Designing a minibinder for a Uma2 family endonuclease

The binder covers a patch of a Uma2 family endonuclease from Oscillatoriophycideae that is made up of one side of a helix, neighbouring strands and the loops between them. The patch mixes hydrophobic side chains with small polar ones. No binder here has been made or tested; structures and outcomes alike are computed.

Target sequence: MTANAIALPTRSAGREQYFMLPGCYTWQQFQSLKTSLGENTNLKISYLDGIIELMTTGEPHETISRVISLLLGLYFWHYQIEFTPVGSATRESETKEVSFAPDESYYIGQKKEHPDLAIEVIITSGNINKLEKYKRFKVREVWFWQKGKIAVYVLQNADNEDKIGCELQNKSELLPDLDLKMLAHCVLMPSKVEAMNEFLNHIQDPKNL

Starting binder, 73 residues: VESFFQLLKFFAQRFDNRTKEDKDVLLDHLINYAEYSAKKTGDEEYKKIAKKLKKAKKSGDFTFSELYEELSQ

This is the structural model for those sequences.
């Protein structure tokens, strides 16, 4: 046993860290930095209008995103919805001055240029990665997990650049039969096997609840 | 300044073993951070940090762990 490991105050250390690099950077400076950082599963880098942000992820963050993905897999399978999970694949465009990776993302139905659904897990209070990045790629829905709740933002007016924006909704338009509160409850369950059983039982019994 | 040292510590934990070319790019970003912060805030500590980082770049032989320990004393 490492000395003093249990006594360490790890509660703040388990939270993600955000670094916003001061100044304004060109796309080429951003790309050079990204290349030099290399591939790192615990580090996310983003670019928006000259601003570079770095975010670290920890085990709690990864567990939440992975469990959401597992439960959504049961939902997709049950309803026979075609989907392609693309996870944290980078979404970037020099001309749109944006680059980032979601925590989880999906094509629903046919493959497209950009995902239909993206999910962001927020452990800390820092919220530098706003909806603007997703709006620029016209991602249809963005879900934010924060403090045991899922907030669903749905893209509006996608064909009108003057009016395009994301609107908070009570339910998913992509997955209209999904009970988001039940999903969030199951994500928080200590036993993941019990969470999957409870979630599956819920989606299989829509009428005699 | 605390945010700068947190970033440098993060680099020290992960990037000491990168190629010299990659480390030079990463160091350039730390230099830019310190120089921009010195201009923005007027804080002389950022000027001292930038000078030490530039010296390390000129030497061509550094790790972020060594820089973190030297600068965070």
């Amino acid at each position: 046993m490492t000395a003093n490991a249990i006594a360490l105050p790890t509660r703040s250390a388990g939270r993600e860290q955000y670094f916003m690099l001061p100044g304004c950077y060109t796309w080429q400076q951003f790309q050079s930095l990204k290349t030099s950082l290399g591939e790192n599963t615990n580090l996310k880098i983003s670019y928006l209008d000259g601003i570079i942000e770095l975010m670290t992820t920890g085990e709690p963050h990864e567990t939440i995103s992975r469990v959401i993905s597992l439960l959504l897999g049961l939902y997709f399978w049950h309803y026979q919805i075609e989907f392609t999970p693309v996870g944290s694949a980078t979404r970037e465009s020099e001309t749109k001055e944006v680059s980032f990776a979601p925590d989880e993302s999906y094509y629903i139905g046919q493959k497209k240029e950009h995902p239909d659904l993206a999910i962001e897990v927020i452990i800390t209070s820092g919220n530098i990665n706003k909806l603007e990045k997703y709006k620029r790629f016209k991602v249809r829905e963005v879900w934010f997990w924060q403090k045991g709740k899922i907030a669903v933002y749905v893209l509006q007016n996608a064909d009108n650049e003057d009016k395009i924006g994301c609107e908070l909704q009570n339910k998913s338009e992509l997955l209209p039969d999904l009970d988001l509160k039940m999903l969030a409850h199951c994500v928080l369950m200590p036993s993941k096997v019990e969470a999957m059983n409870e979630f599956l039982n819920h989606i299989q019994d829509p009428k005699n609840l | 300044v605390e945010s700068f040292f947190q970033l440098l510590k993060f680099f020290a934990q992960r990037f000491d073993n990168r190629t010299k070319e990659d480390k030079d790019v990463l160091l350039d970003h730390l230099i830019n951070y310190a120089e921009y912060s010195a201009k923005k805030t007027g804080d002389e500590e950022y000027k001292k940090i930038a000078k030490k980082l530039k010296k390390a770049k000129k030497s061509g032989d550094f790790t972020f762990s060594e820089l973190y320990e030297e600068l965070s004393q």

Every mutation is made in the binder, and each mutant is compared with the incumbent, the best design so far.

Binder Ser37, in helix 2, only grazes target Pro22. What does S37D do to target engagement?

Prediction: Probably stronger engagement, and the mutant becomes the incumbent. Asp37 has no steady contact, but binder Val1 and Glu2 settle against target Tyr18 and Gln17, with a backbone hydrogen bond from Glu2 to Tyr18. Binder Arg18, Val25 and Tyr36 lose touch with target Leu37, Ser32 and Gly23, respectively. The benefit seems indirect.

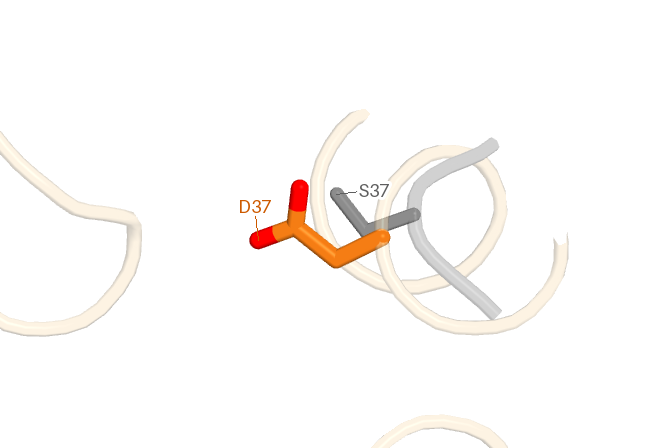
S37D, with no target residue near enough to draw; close-ups show the old side chain gray, the new one orange and target residues blue. Dashes in these pictures mark polar contacts in a single prediction; the description keeps to bonds found in a majority of the models.

Binder Val25, in helix 2, rests on target Ser36. If V25T were built, would it beat the incumbent?

Prediction: Probably not; it would fall short. Threonine still rests on Ser36, so the contacts do not explain the drop. Trading a methyl for a hydroxyl may carry a cost in this setting.

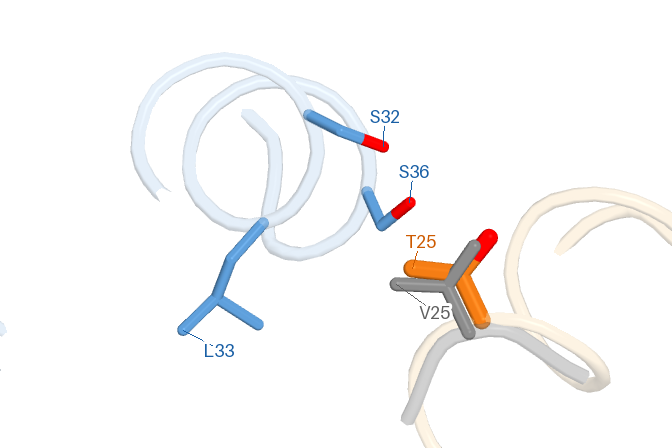
V25T with target Ser32, Leu33 and Ser36.

Binder Asp22, in helix 2, lies against target Ser36 and hydrogen-bonds to it. Does D22F give the target a stronger partner?

Prediction: No, a far weaker one. The mutant has no reliable binding pose. A bulky, nonpolar ring probably fits poorly against this small polar residue.

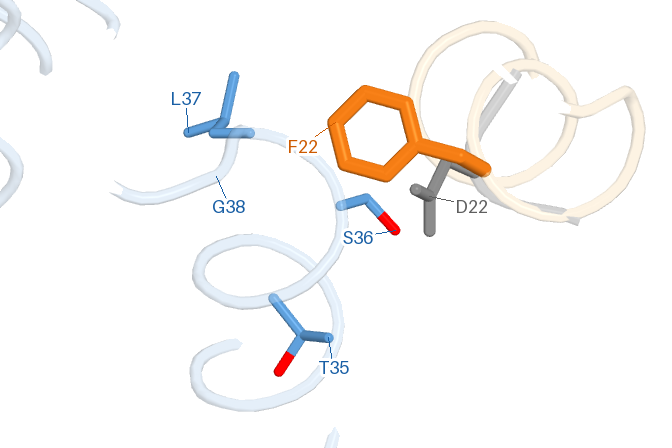
D22F with target Thr35, Ser36, Leu37 and Gly38.

Binder Arg18, in a loop, hydrogen-bonds to the backbone of target Thr35 and Ser36. Does R18H make the binder less effective?

Prediction: Yes, far less effective. No convincing complex emerges. Arginine can reach out and donate hydrogen bonds to free carbonyls at the end of a helix, and histidine is probably too short to do so here.

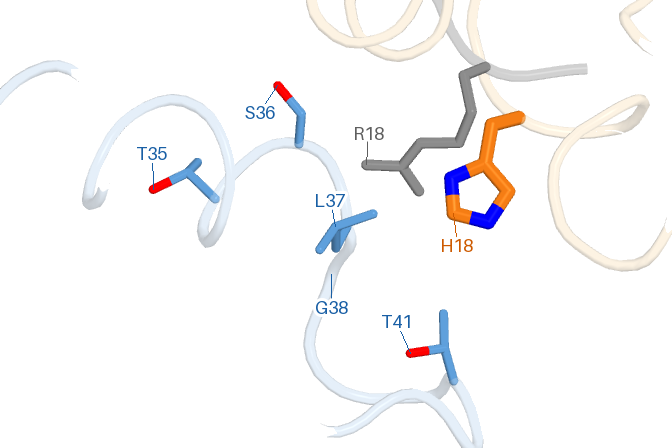
R18H with target Thr35, Ser36, Leu37 and Gly38.

Binder His29, in helix 2, presses on target Tyr25 and Leu33. If H29A were made, would binding suffer?

Prediction: No, binding would improve, and the incumbent now carries S37D/H29A. Alanine only brushes those two residues, but binder Val25 gains target Ser32 and Leu33. Binder Arg18 trades its bond to the backbone of target Thr35 for one to Leu37, while binder Asn32 loses a hydrogen bond to target Tyr25. Removing the ring may let the helices sit more snugly.

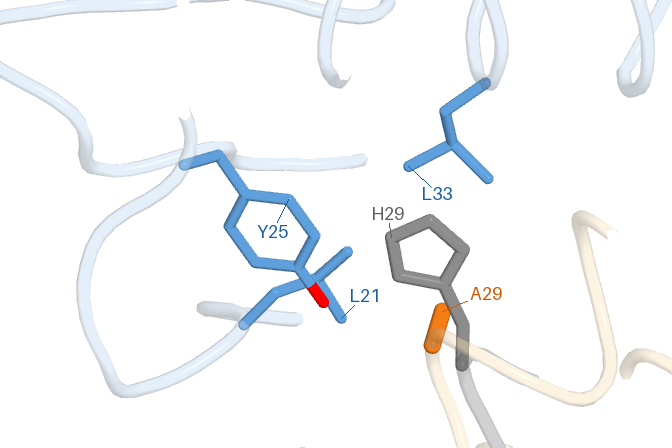
H29A with target Leu21, Tyr25 and Leu33.

Binder Val25 now nestles against target Ser32, Leu33 and Ser36. What is the consequence of V25F for engagement?

Prediction: Probably much weaker engagement. The mutant cannot be placed on the target with confidence. The gap between the helices likely has no room for a phenyl ring.

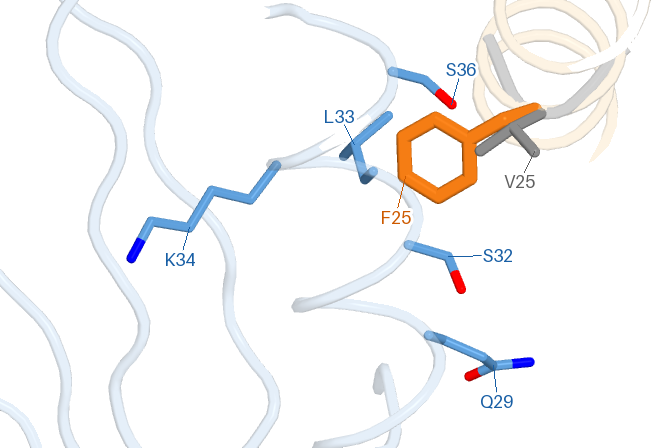
V25F with target Ser32, Leu33 and Ser36.

With Ala29 in place and binder Val25 touching the same target residues, would V25T beat the incumbent?

Prediction: Probably not; they would be even. Threonine keeps valine's contacts, although binder Tyr36 slips off target Gly23. Its similar branched shape seems sufficient here. The same mutation fell short alongside His29, so tolerance of the hydroxyl appears to depend on the surroundings.

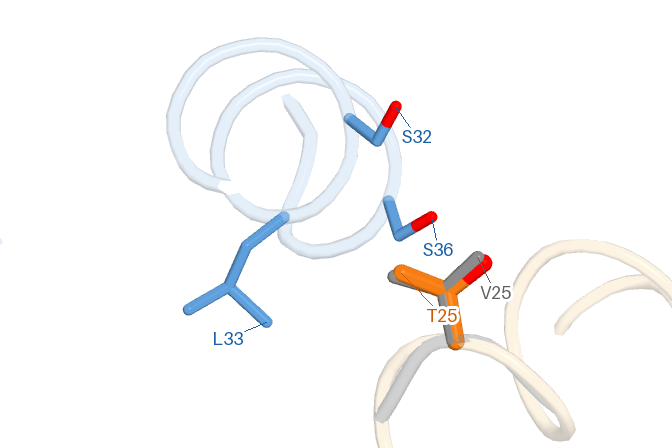
V25T with target Ser32, Leu33 and Ser36.

Binder Asp22 still touches and hydrogen-bonds to target Ser36. Would D22E make a stronger partner?

Prediction: No, an equivalent one. Glutamate stays against Ser36 without the hydrogen bond, and binder Tyr36 loses target Gly23. The bond thus looks dispensable, which suggests that phenylalanine's trouble here is its bulk or lack of polarity.

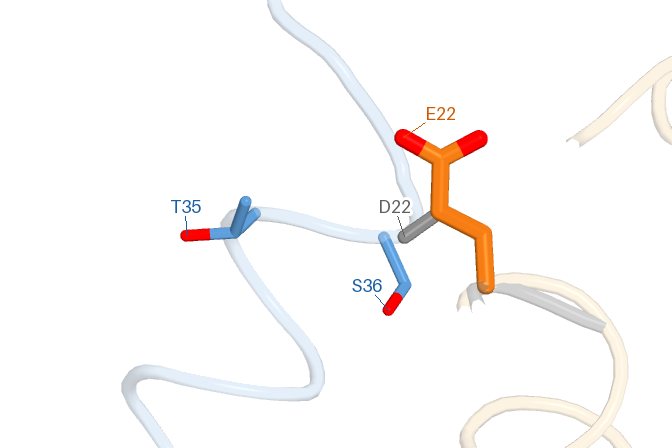
D22E with target Thr35 and Ser36.

Binder Arg14, in helix 1, hydrogen-bonds to Asn40 in a target loop. Does R14I render the binder less effective?

Prediction: Yes, much less effective. The mutant lacks a dependable pose. Isoleucine has neither arginine's reach nor its hydrogen-bond donors, so it probably cannot partner the asparagine.

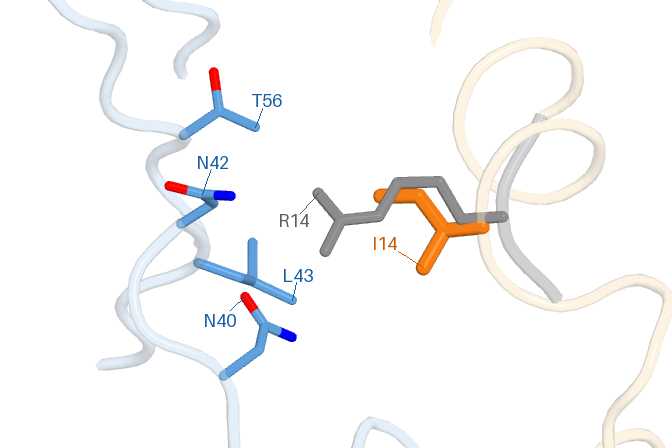
R14I with target Asn40, Asn42, Leu43 and Thr56.

Binder Gln13, in helix 1, has no lasting contact with the target. Would binding suffer with Q13E?

Prediction: No, it would hold steady. Glutamate also stays clear of the target, and binder Tyr36 loses target Gly23. The added charge probably lies too far from the interface to matter.

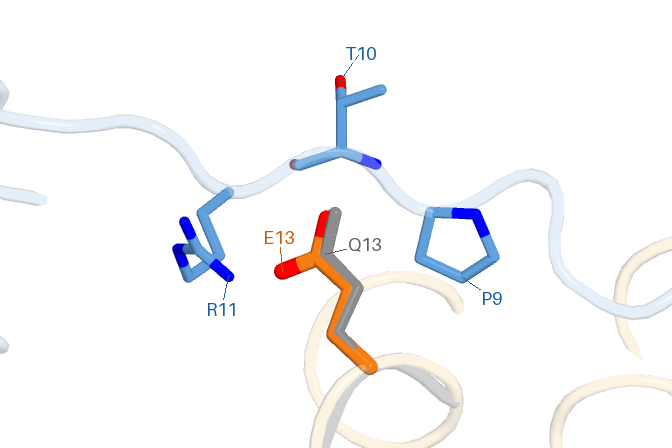
Q13E with target Pro9, Thr10 and Arg11.

Binder Gln6, in helix 1, skims target Phe19. How does Q6R affect engagement?

Prediction: Probably no change. Arginine lies against Phe19 and hydrogen-bonds to the backbone of target Tyr18, while binder Leu7 gains target Leu21. However, binder Val1 and Glu2 give up their contacts with target Tyr18 and Gln17, including the backbone hydrogen bond. Gains and losses may cancel.

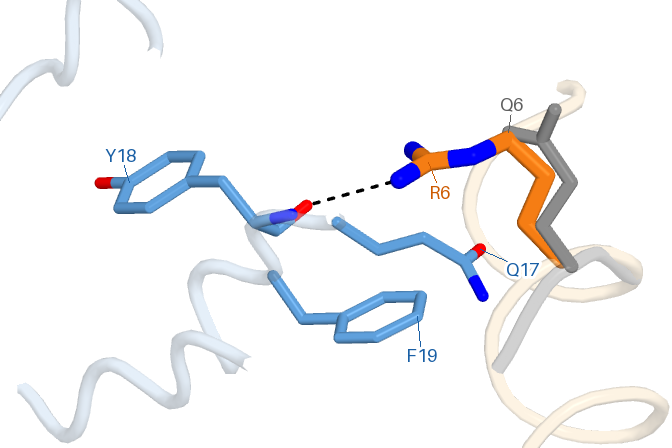
Q6R with target Gln17, Tyr18 and Phe19.

Binder Arg18 now hydrogen-bonds to the backbone of target Ser36 and Leu37. Assuming R18D were built, would it outdo the incumbent?

Prediction: Probably not; it would bind less well. Aspartate makes only a glancing contact with Ser36. Like histidine it is short, and it cannot donate hydrogen bonds to carbonyls, which likely accounts for the loss. The contacts do not explain why histidine costs more.

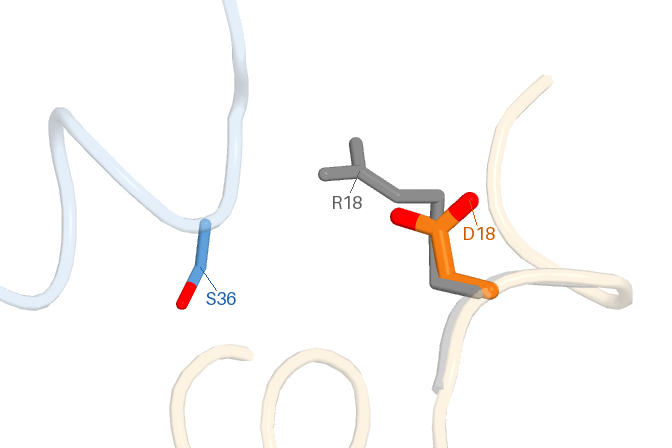
R18D with target Ser36.

Binder Phe15, in the loop after helix 1, leans on target Leu37. Does F15M offer the target a stronger partner?

Prediction: No, a comparable one. Methionine keeps that contact, and binder Phe11 joins it on Leu37. Binder Arg18 shifts a backbone bond from target Leu37 to Thr35, and binder Tyr36 loses target Gly23. Hydrophobic cover seems to matter more here than an aromatic ring.

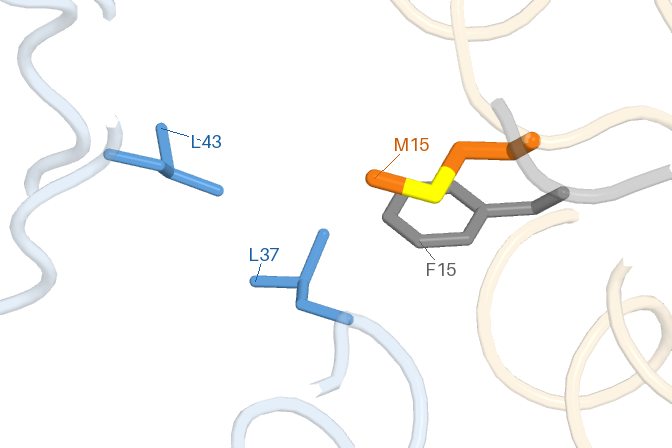
F15M with target Leu37 and Leu43.

Binder Phe10, in helix 1, sits on target Phe19, Leu43 and Thr56. Is the binder less effective with F10R?

Prediction: Yes, far less effective. No trustworthy pose is found. These strand residues form a largely nonpolar bed that suits a phenyl ring, and burying a charge there is probably costly.

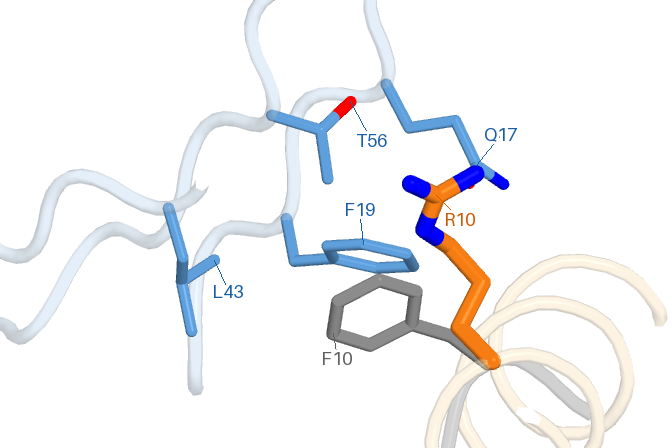
F10R with target Gln17, Phe19, Leu43 and Thr56.

Binder Tyr33, in helix 2, lies against target Pro22. If Y33E were made, would binding suffer?

Prediction: Yes, it would suffer severely. The placement of the binder becomes uncertain. Aromatic rings stack well on proline, and glutamate likely removes that support while putting a charge beside a nonpolar surface.

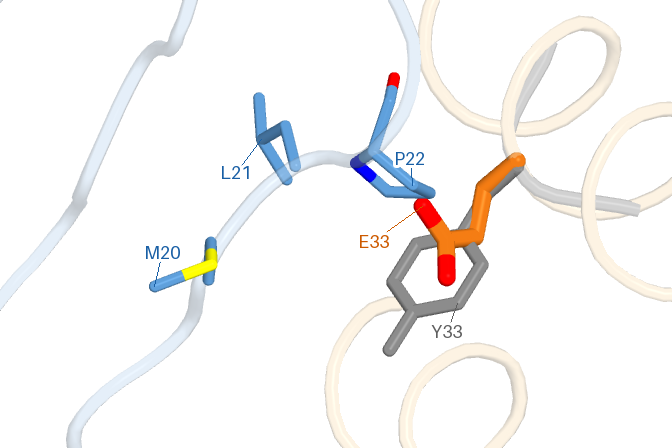
Y33E with target Met20, Leu21 and Pro22.

Binder Tyr36, in helix 2, covers target Pro22 and Gly23. What follows from Y36Q for engagement?

Prediction: Probably no change. Glutamine touches both residues, and binder Asn32 regains its hydrogen bond to target Tyr25. This position appears not to need a ring.

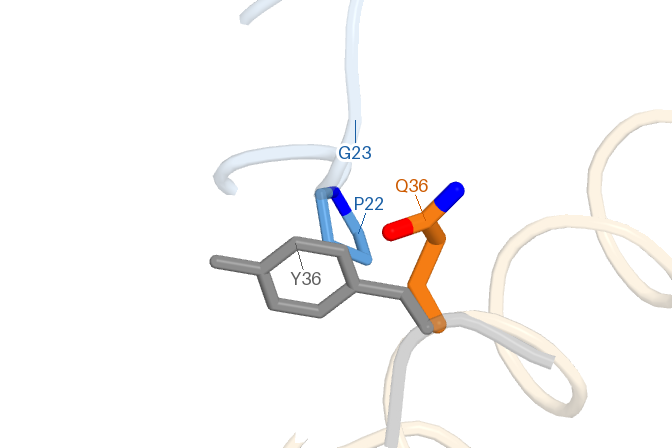
Y36Q with target Pro22 and Gly23.

The best design overall carries just S37D/H29A. It is predicted to bind far better than the starting binder, with a confidently modelled interface that includes a salt bridge from binder Glu2 to target Arg15.

Final binder: VESFFQLLKFFAQRFDNRTKEDKDVLLDALINYAEYDAKKTGDEEYKKIAKKLKKAKKSGDFTFSELYEELSQ

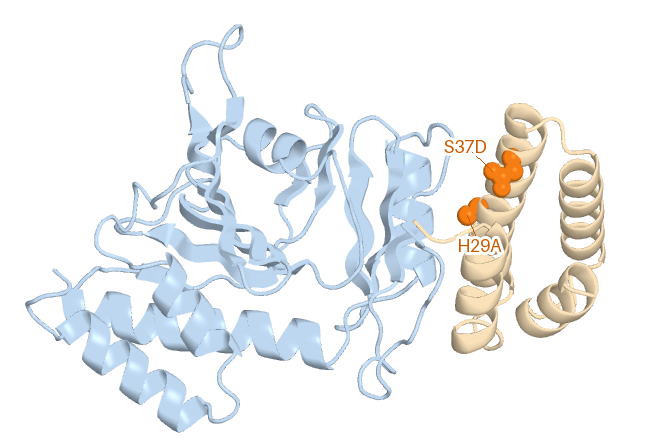
The final complex, with the target pale blue, the binder pale orange and the side chains that differ from the start as orange spheres.

The predictions favor a binder that combines nonpolar packing with long hydrogen-bond donors. Binder Phe10 on target Phe19, Leu43 and Thr56, and binder Tyr33 on target Pro22, are best kept aromatic and free of charge. Binder Arg14 supplies the reach to target Asn40, and binder Arg18 the reach to the backbone at the end of the target helix; the shorter replacements tried all fare worse.

Along that helix, the predictions favor compact binder residues: alanine at 29, valine at 25 (or threonine, given Ala29), and aspartate or glutamate at 22. Phenylalanine at 22 or 25 is to be avoided. Binder position 15 accepts phenylalanine or methionine over target Leu37, and positions 6, 13 and 36 tolerate the polar changes tried. Aspartate is preferred to serine at binder position 37, although it has no steady contact with the target.